# A nanobody on the helices of a Ferrimonas regulator

The surface this nanobody covers is mostly helical, and it joins a stretch near the start of the target chain to a helix much later in the sequence. The target is a helix-turn-helix transcriptional regulator from Ferrimonas. All structures and binding effects here are computed, not measured, and may be mistaken.

Target sequence: MAAPLTGLVNQQLIDDFSSRLAEFGLGRFYYTLLPNLFQKEKTLMDCDRSLDWKRFFNLKRMRYAVASDEDILRYREEYLQRFAHTDGNFRQGGFKPQWELLPCVWHDDGIPSRRLAGFRKLKQRHGFETRLVFYHVMPGREDIVGLCMLFSDKPADELETMLASSRQELAELIQAYSETFNALTFRSINPLANFGVLSPTCIQILAQVAEGFSSEEIGQQLFMTERGVNYHLDRARQILAARNRTNLVSKAYQQGVL

Starting nanobody: QVQLQESGGGLVQAGGSLRLSCAASGSIRRIDYAGWYRQAPGKQREFVAISTPRRILDAGSVKGRFTISRDNAKNTVYLQMNSLEPEDTAVYYCNVAVSGTNYWGQGTQVTVSA

Predicted structure:
Amino acid sequence: MAAPLTGLVNQQLIDDFSSRLAEFGLGRFYYTLLPNLFQKEKTLMDCDRSLDWKRFFNLKRMRYAVASDEDILRYREEYLQRFAHTDGNFRQGGFKPQWELLPCVWHDDGIPSRRLAGFRKLKQRHGFETRLVFYHVMPGREDIVGLCMLFSDKPADELETMLASSRQELAELIQAYSETFNALTFRSINPLANFGVLSPTCIQILAQVAEGFSSEEIGQQLFMTERGVNYHLDRARQILAARNRTNLVSKAYQQGVL
Amino acid sequence: QVQLQESGGGLVQAGGSLRLSCAASGSIRRIDYAGWYRQAPGKQREFVAISTPRRILDAGSVKGRFTISRDNAKNTVYLQMNSLEPEDTAVYYCNVAVSGTNYWGQGTQVTVSA
């Protein structure tokens, strides 16, 4: 389901990142942005109160990622379907990341023992042995985190040895490339757009409202009824907590959807 | 809209220096990202130097010889190129991001003679 971004990030930049990662025993990766749900002691009211991420957000709906190769995204799809919900590495509610200890290895012992053989076969099919994770809070948008998953054919203990001496250097490298990906691709990997919180149709409608078209005109252009157009606009107003169309357009720009 | 104009390219002898400029004009509140890319004949475009609000990245092929900088008051991005080599011969492109939108310049030719 998720695809590599095409034409938005230069392949040479991706290859350069992979080449630098190779100096640390890595090389394959995918990168995306997520809503920042790592807050401890916060209720649902302490997340972005204008957005109910719990109701609208679904990791399986990711459309695009910056990726070293398409196959690693096929791994991600199967992992989310079959293993993520029982993997102890994956989302542990009620804790904040130990940011100074990132990147960190996702050890296989997070997978329940009865599922471990299947998970190892999944890794073999996709040609890697070990996973690392890196998160950072997006500068200027504390409601968004960048997620970089990294992959190696090296065993976990070898990568732990590398991290013992090189964790900070690797973290700085990943952060620098992540910030570059953010700057180049934010319109595409913005969680509002990239996870279908605002559908592609909804974003098209918002763009036309910003150009001054009426719901009737938009419906003619997009081959849908005026009522269908208004349904998308009403949902967008709820999602972005907008009072009217002018405010809706303003909030769409503020959130980087437009 | 934002328009980008590169300048400062030209012919230079090996070991010499050039300073490229990229002036951004139009509706600009703040440049969030600036980058220099290059494309030699028969090769793919490659990044040379990138500046974000918090980080500078240099490509391995030019590490230590090229420095990106910017003058936010003038909305201008620079690339200082020192110790130039014939392999640096390429068209150099400016790239900036403004309010989430990427803009590219038309390119300026740099030719380094032996």
């Amino acid at each position: 389901m998720a695809a590599p971004l095409t034409g938005l990030v230069n392949q040479q930049l991706i290859d350069d990142f992979s080449s630098r990662l190779a100096e640390f025993g890595l090389g394959r990766f995918y990168y995306t942005l997520l809503p920042n749900l790592f807050q401890k002691e916060k209720t649902l009211m302490d997340c972005d109160r204008s957005l109910d991420w719990k109701r609208f957000f679904n990791l399986k709906r990711m459309r695009y990622a910056v990726a070293s190769d398409e196959d690693i995204l096929r791994y991600r799809e199967e992992y989310l379907q079959r293993f993520a919900h029982t993997d102890g590495n994956f989302r542990q509610g009620g804790f904040k990341p130990q940011w100074e200890l990132l990147p960190c290895v996702w050890h296989d012992d997070g997978i329940p023992s009865r599922r471990l053989a299947g998970f190892r076969k999944l890794k073999q099919r996709h040609g890697f042995e070990t996973r690392l994770v890196f998160y950072h809070v997006m500068p200027g948008r504390e409601d968004i985190v960048g997620l970089c998953m990294l992959f190696s054919d090296k065993p976990a203990d070898e990568l732990e040895t590398m991290l013992a001496s090189s964790r900070q250097e690797l973290a700085e490298l990943i952060q620098a490339y992540s910030e570059t990906f953010n700057a180049l691709t934010f319109r595409s990997i913005n969680p509002l757009a990239n996870f279908g919180v605002l559908s592609p149709t909804c974003i098209q409608i918002l763009a036309q409202v910003a150009e001054g078209f009426s719901s009737e005109e938009i419906g003619q252009q997009l081959f849908m009824t005026e009522r269908g157009v208004n349904y998308h606009l009403d949902r967008a107003r709820q999602i972005l907590a907008a009072r009217n169309r002018t405010n809706l357009v303003s909030k769409a720009y503020q959130q980087g959807v437009l | 809209q934002v328009q980008l104009q590169e300048s400062g390219g030209g012919l230079v002898q090996a070991g010499g220096s050039l300073r490229l400029s990229c002036a951004a004009s139009g509706s600009i509140r703040r440049i969030d990202y600036a980058g220099w890319y290059r494309q030699a004949p028969g090769k793919q475009r490659e990044f040379v130097a990138i500046s974000t609000p918090r980080r500078i990245l240099d490509a391995g092929s030019v590490k230590g010889r090229f420095t990106i900088s910017r003058d936010n008051a003038k909305n201008t991005v620079y690339l200082q190129m020192n110790s130039l080599e014939p392999e640096d011969t390429a068209v150099y492109y400016c790239n900036v991001a403004v309010s989430g939108t990427n803009y590219w310049g038309q390119g300026t030719q740099v030719t380094v003679s032996a």

The binder's framework lies against target N10, Q12, L13 and D16, while its CDR loops follow the helix carrying A176, E179, T180 and L184. Numbering runs sequentially along each chain, with no antibody scheme. Each mutant is compared with the parent sequence, meaning the best design so far.

## The loops along the helix

Is binder substitution G100S, in CDR3, expected to keep, gain or lose binding?

Result: Likely to keep it. Glycine only grazes target R187, whereas serine rests against F186, and binder R54 picks up target Q175. These additions bring no clear benefit, so G100 stays.

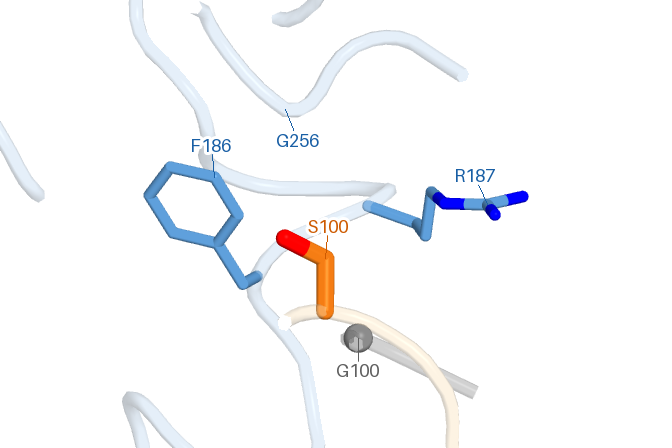
G100S near target F186 and R187, with the old side chain gray, the new one orange and target residues blue. Dashes in these pictures mark polar contacts in a single prediction; the text follows the consensus of the predictions, so the two can differ.

Would dropping T52K, in CDR2, mean missing a better binder?

Result: No, predicted binding falls sharply. Threonine hydrogen-bonds to target E179, but the lysine mutant has no reliable modelled pose. Although its charge suits glutamate, lysine may be too long for this spot.

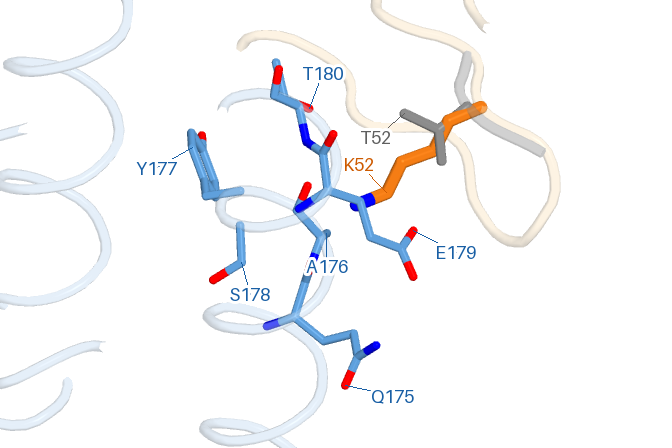
T52K laid onto the parent's pose, beside target A176, E179 and T180.

Would the nanobody bind better or worse after N102Q, in CDR3?

Result: Much better, by prediction. Asparagine packs against target L184 and hydrogen-bonds to its backbone. Glutamine does the same and also bonds to the backbone of L8, so its extra methylene seems to let it bridge both segments of the site. Binder S99 gains a backbone hydrogen bond to target R187, while binder R54 loses packing on E179. Q102 joins the parent sequence.

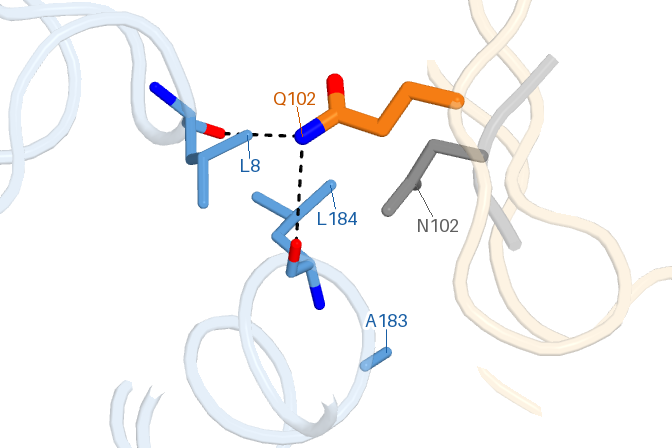
N102Q with target L8, A183 and L184.

## CDR2 and its neighbors

What is T52V expected to do to binding?

Result: Little change is likely. In this parent, threonine only brushes target E179 and T180, and the similarly sized valine brushes T180 and A183. The hydroxyl appears dispensable here, but T52 stays.

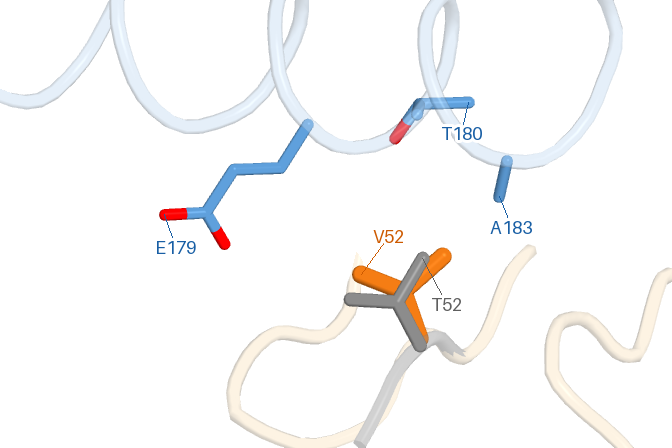
T52V beside target E179, T180 and A183.

Would skipping I50P, in CDR2, cost us a better binder?

Result: No, it is predicted to bind far worse. Isoleucine spans target L13 and T180, and with proline the complex cannot be placed with confidence. Proline lacks a backbone NH and may distort the strand supporting CDR2.

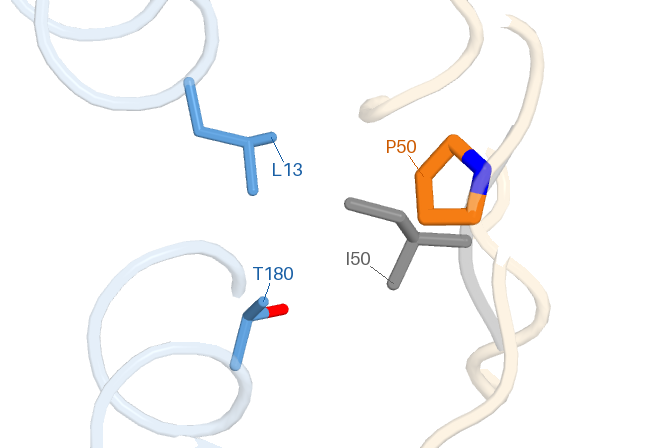
I50P near target L13 and T180.

Does binding improve or decline with I50Y and D58W together?

Result: It declines steeply in the model. Tyrosine keeps the packing on target L13 and T180 and adds a hydrogen bond to T180. Position 58 still bonds to target R20 through its backbone, but binder R45 loses its backbone bond to N10. Added bulk or the missing negative charge near R20 could be responsible, and the pair leaves that open.

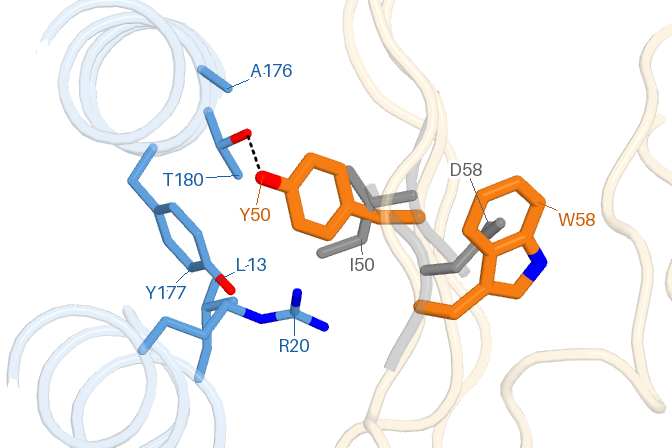
I50Y and D58W with target L13, R20 and T180.

Should L57I in CDR2, with T101I in CDR3, keep, gain or lose binding?

Result: Likely to gain it. In this parent, L57 packs on target Y177, while I57 covers A176 too. I101 settles against target R187, which threonine hardly reached, plausibly using the arginine's nonpolar stem. Binder T52 now packs on and hydrogen-bonds to target E179, and binder R55 bonds to Q175. Both substitutions enter the parent sequence, though neither can be credited alone.

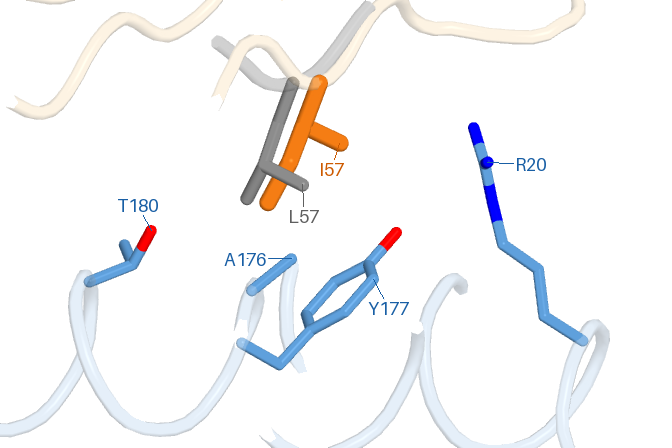
L57I beside target A176 and Y177.

Would leaving out R55Q, in CDR2, mean overlooking an improvement?

Result: No, predicted binding is about the same. Arginine forms salt bridges with target E172 and E179, hydrogen-bonds to Q175 and packs on A176. Glutamine keeps only the A176 contact. The charged pairs may be worth little because water competes for them. R55 stays.

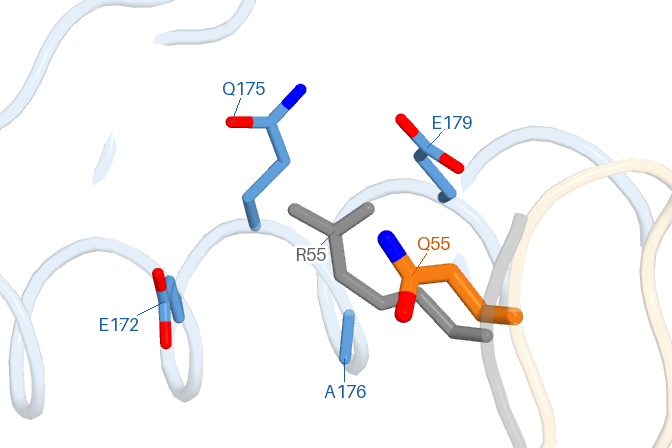
R55Q with target E172, Q175, A176 and E179.

Is the binder better or worse off with I57W?

Result: Worse, according to the prediction. Tryptophan still packs on target A176 and Y177, but binder I50 loses T180 and binder T52 loses its hold on E179. The large ring may nudge CDR2 out of place.

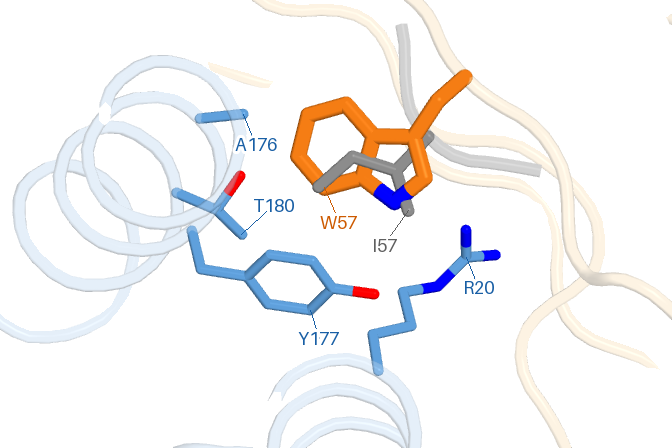
I57W beside target A176, Y177 and T180.

## Around T180, A183 and L184

How is binding expected to respond to I50T plus G100H?

Result: It should hold about steady. Threonine gives up target L13 and scarcely reaches T180, and binder T52 loses its E179 contacts. Histidine, where glycine made little contact, packs on target A183, F186 and R187 and hydrogen-bonds to the A183 backbone. Gains and losses may cancel, or both may be small. Neither substitution is kept.

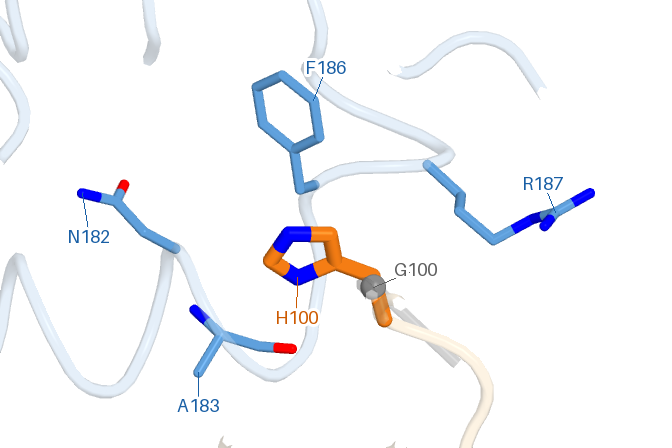
G100H with target A183, F186 and R187.

Would we miss a better binder by dropping the pair Y33F, in CDR1, and N95D, in CDR3?

Result: No, predicted binding is far weaker. Y33 lies across target T180, A183 and L184, with N95 at the fringe of L184. The mutant yields no trustworthy pose. Losing the hydroxyl or placing a charge near leucine could each hurt, and their effects cannot be separated.

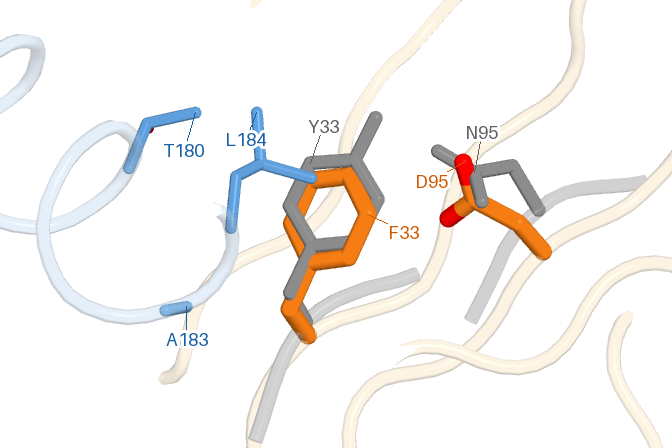
Y33F and N95D near target T180, A183 and L184.

## The helix from E172 to L184

Would binding be better or worse after I57V?

Result: Much worse, in the model. Valine, one carbon smaller, keeps target Y177 but loses A176. Binder R55 also loses its links to E172 and Q175, though R55Q shed those without apparent cost. Fit at position 57 is the likelier cause, but the contacts do not fully explain so large a drop.

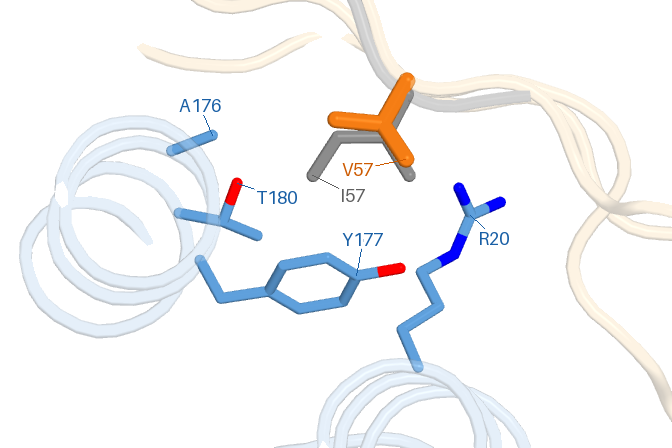
I57V beside target A176 and Y177.

Are D32N, in CDR1, and T52P together expected to keep, gain or lose binding?

Result: Likely to keep it. Either residue at 32 only skims target A183. Proline gives up threonine's hydrogen bond to E179 but packs on E179 and T180, again suggesting that a compact residue suffices. Binder R55 loses its bonds to target E172 and Q175. The parent sequence is unchanged.

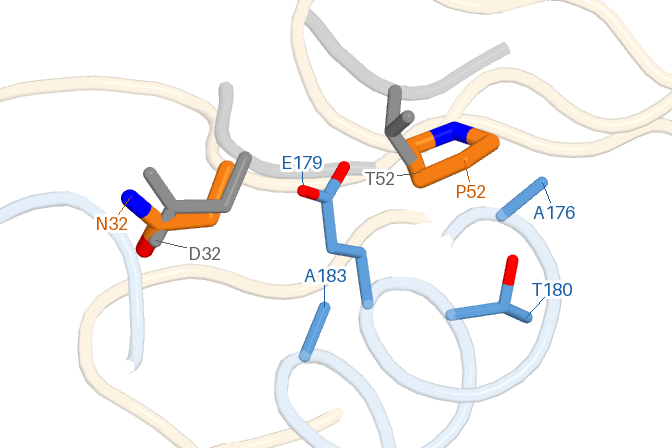
T52P and D32N near target E179, T180 and A183.

Would passing over R55Y mean missing a better binder?

Result: Yes, it is predicted to bind better. Tyrosine trades arginine's salt bridges and Q175 bond for a hydrogen bond to target E172 and packing across Q175, A176 and E179. Binder T52 adds packing on T180, and binder R54 a backbone bond to E179. Since glutamine was neutral, broad coverage of the helix seems more useful than charge. Y55 joins the parent sequence.

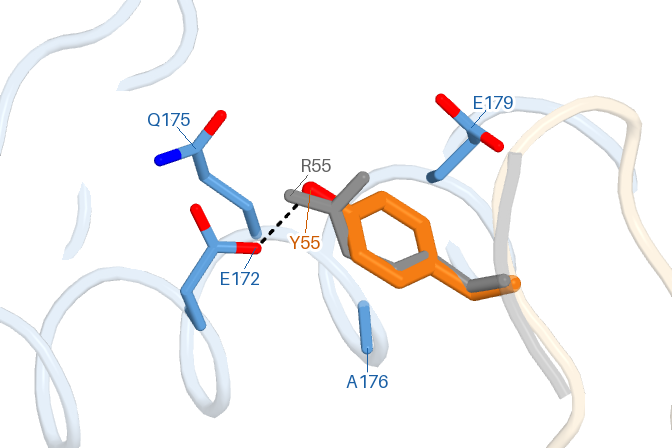
R55Y with target E172, Q175, A176 and E179.

Does N95W make for better or worse binding?

Result: Far worse, as modelled. Tryptophan packs on target A183 and L184, where asparagine had only a glancing contact with L184, but the pose shifts. Binder Y33 leaves T180 and L184 for E179, and binder Y37 loses N10, although binder W104 gains L8. The ring probably crowds a patch that Y33 already covers, so N95 stays.

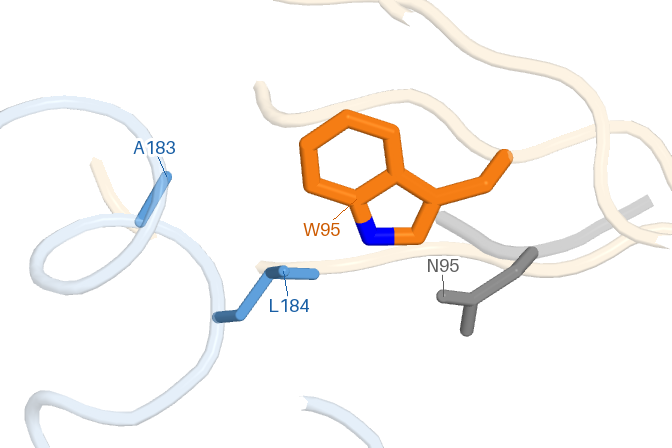
N95W beside target A183 and L184.

## What this surface wants

The best design carries R55Y, L57I, T101I and N102Q. It is predicted to bind far better than the start, with a confidently modelled interface.

Final nanobody: QVQLQESGGGLVQAGGSLRLSCAASGSIRRIDYAGWYRQAPGKQREFVAISTPRYIIDAGSVKGRFTISRDNAKNTVYLQMNSLEPEDTAVYYCNVAVSGIQYWGQGTQVTVSA

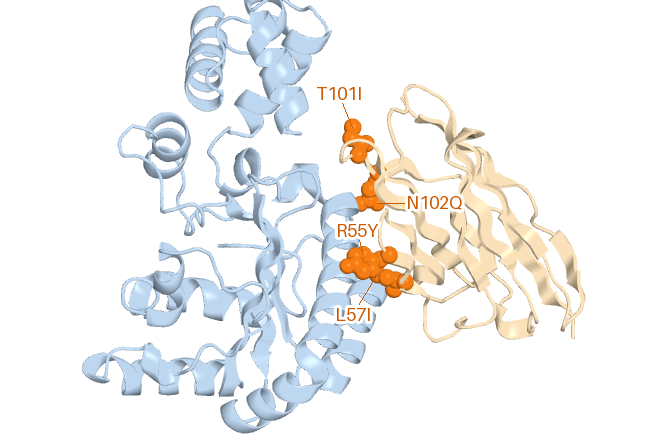
The final complex, with the target pale blue, the binder pale orange and side chains that differ from the start as orange spheres.

The predictions favor a binder that holds both segments of the site. Glutamine at binder 102 links the backbones of target L8 and L184, and tyrosine at 55 covers the helix from E172 to E179. Isoleucine suits 57, against target A176 and Y177, and was adopted alongside isoleucine at 101, against R187. Beneath these, binder Y33 and I50 pack around target T180, while framework Y37, R45, E46 and F47 cover the stretch from N10 to D16.

The models tolerate compact residues at binder 52 and some variety at 100. They disfavor lysine at 52, proline at 50, valine or tryptophan at 57, and tryptophan at 95, as well as the pairs I50Y with D58W and Y33F with N95D. On this surface, a new contact is most promising when it leaves the neighboring packing in place.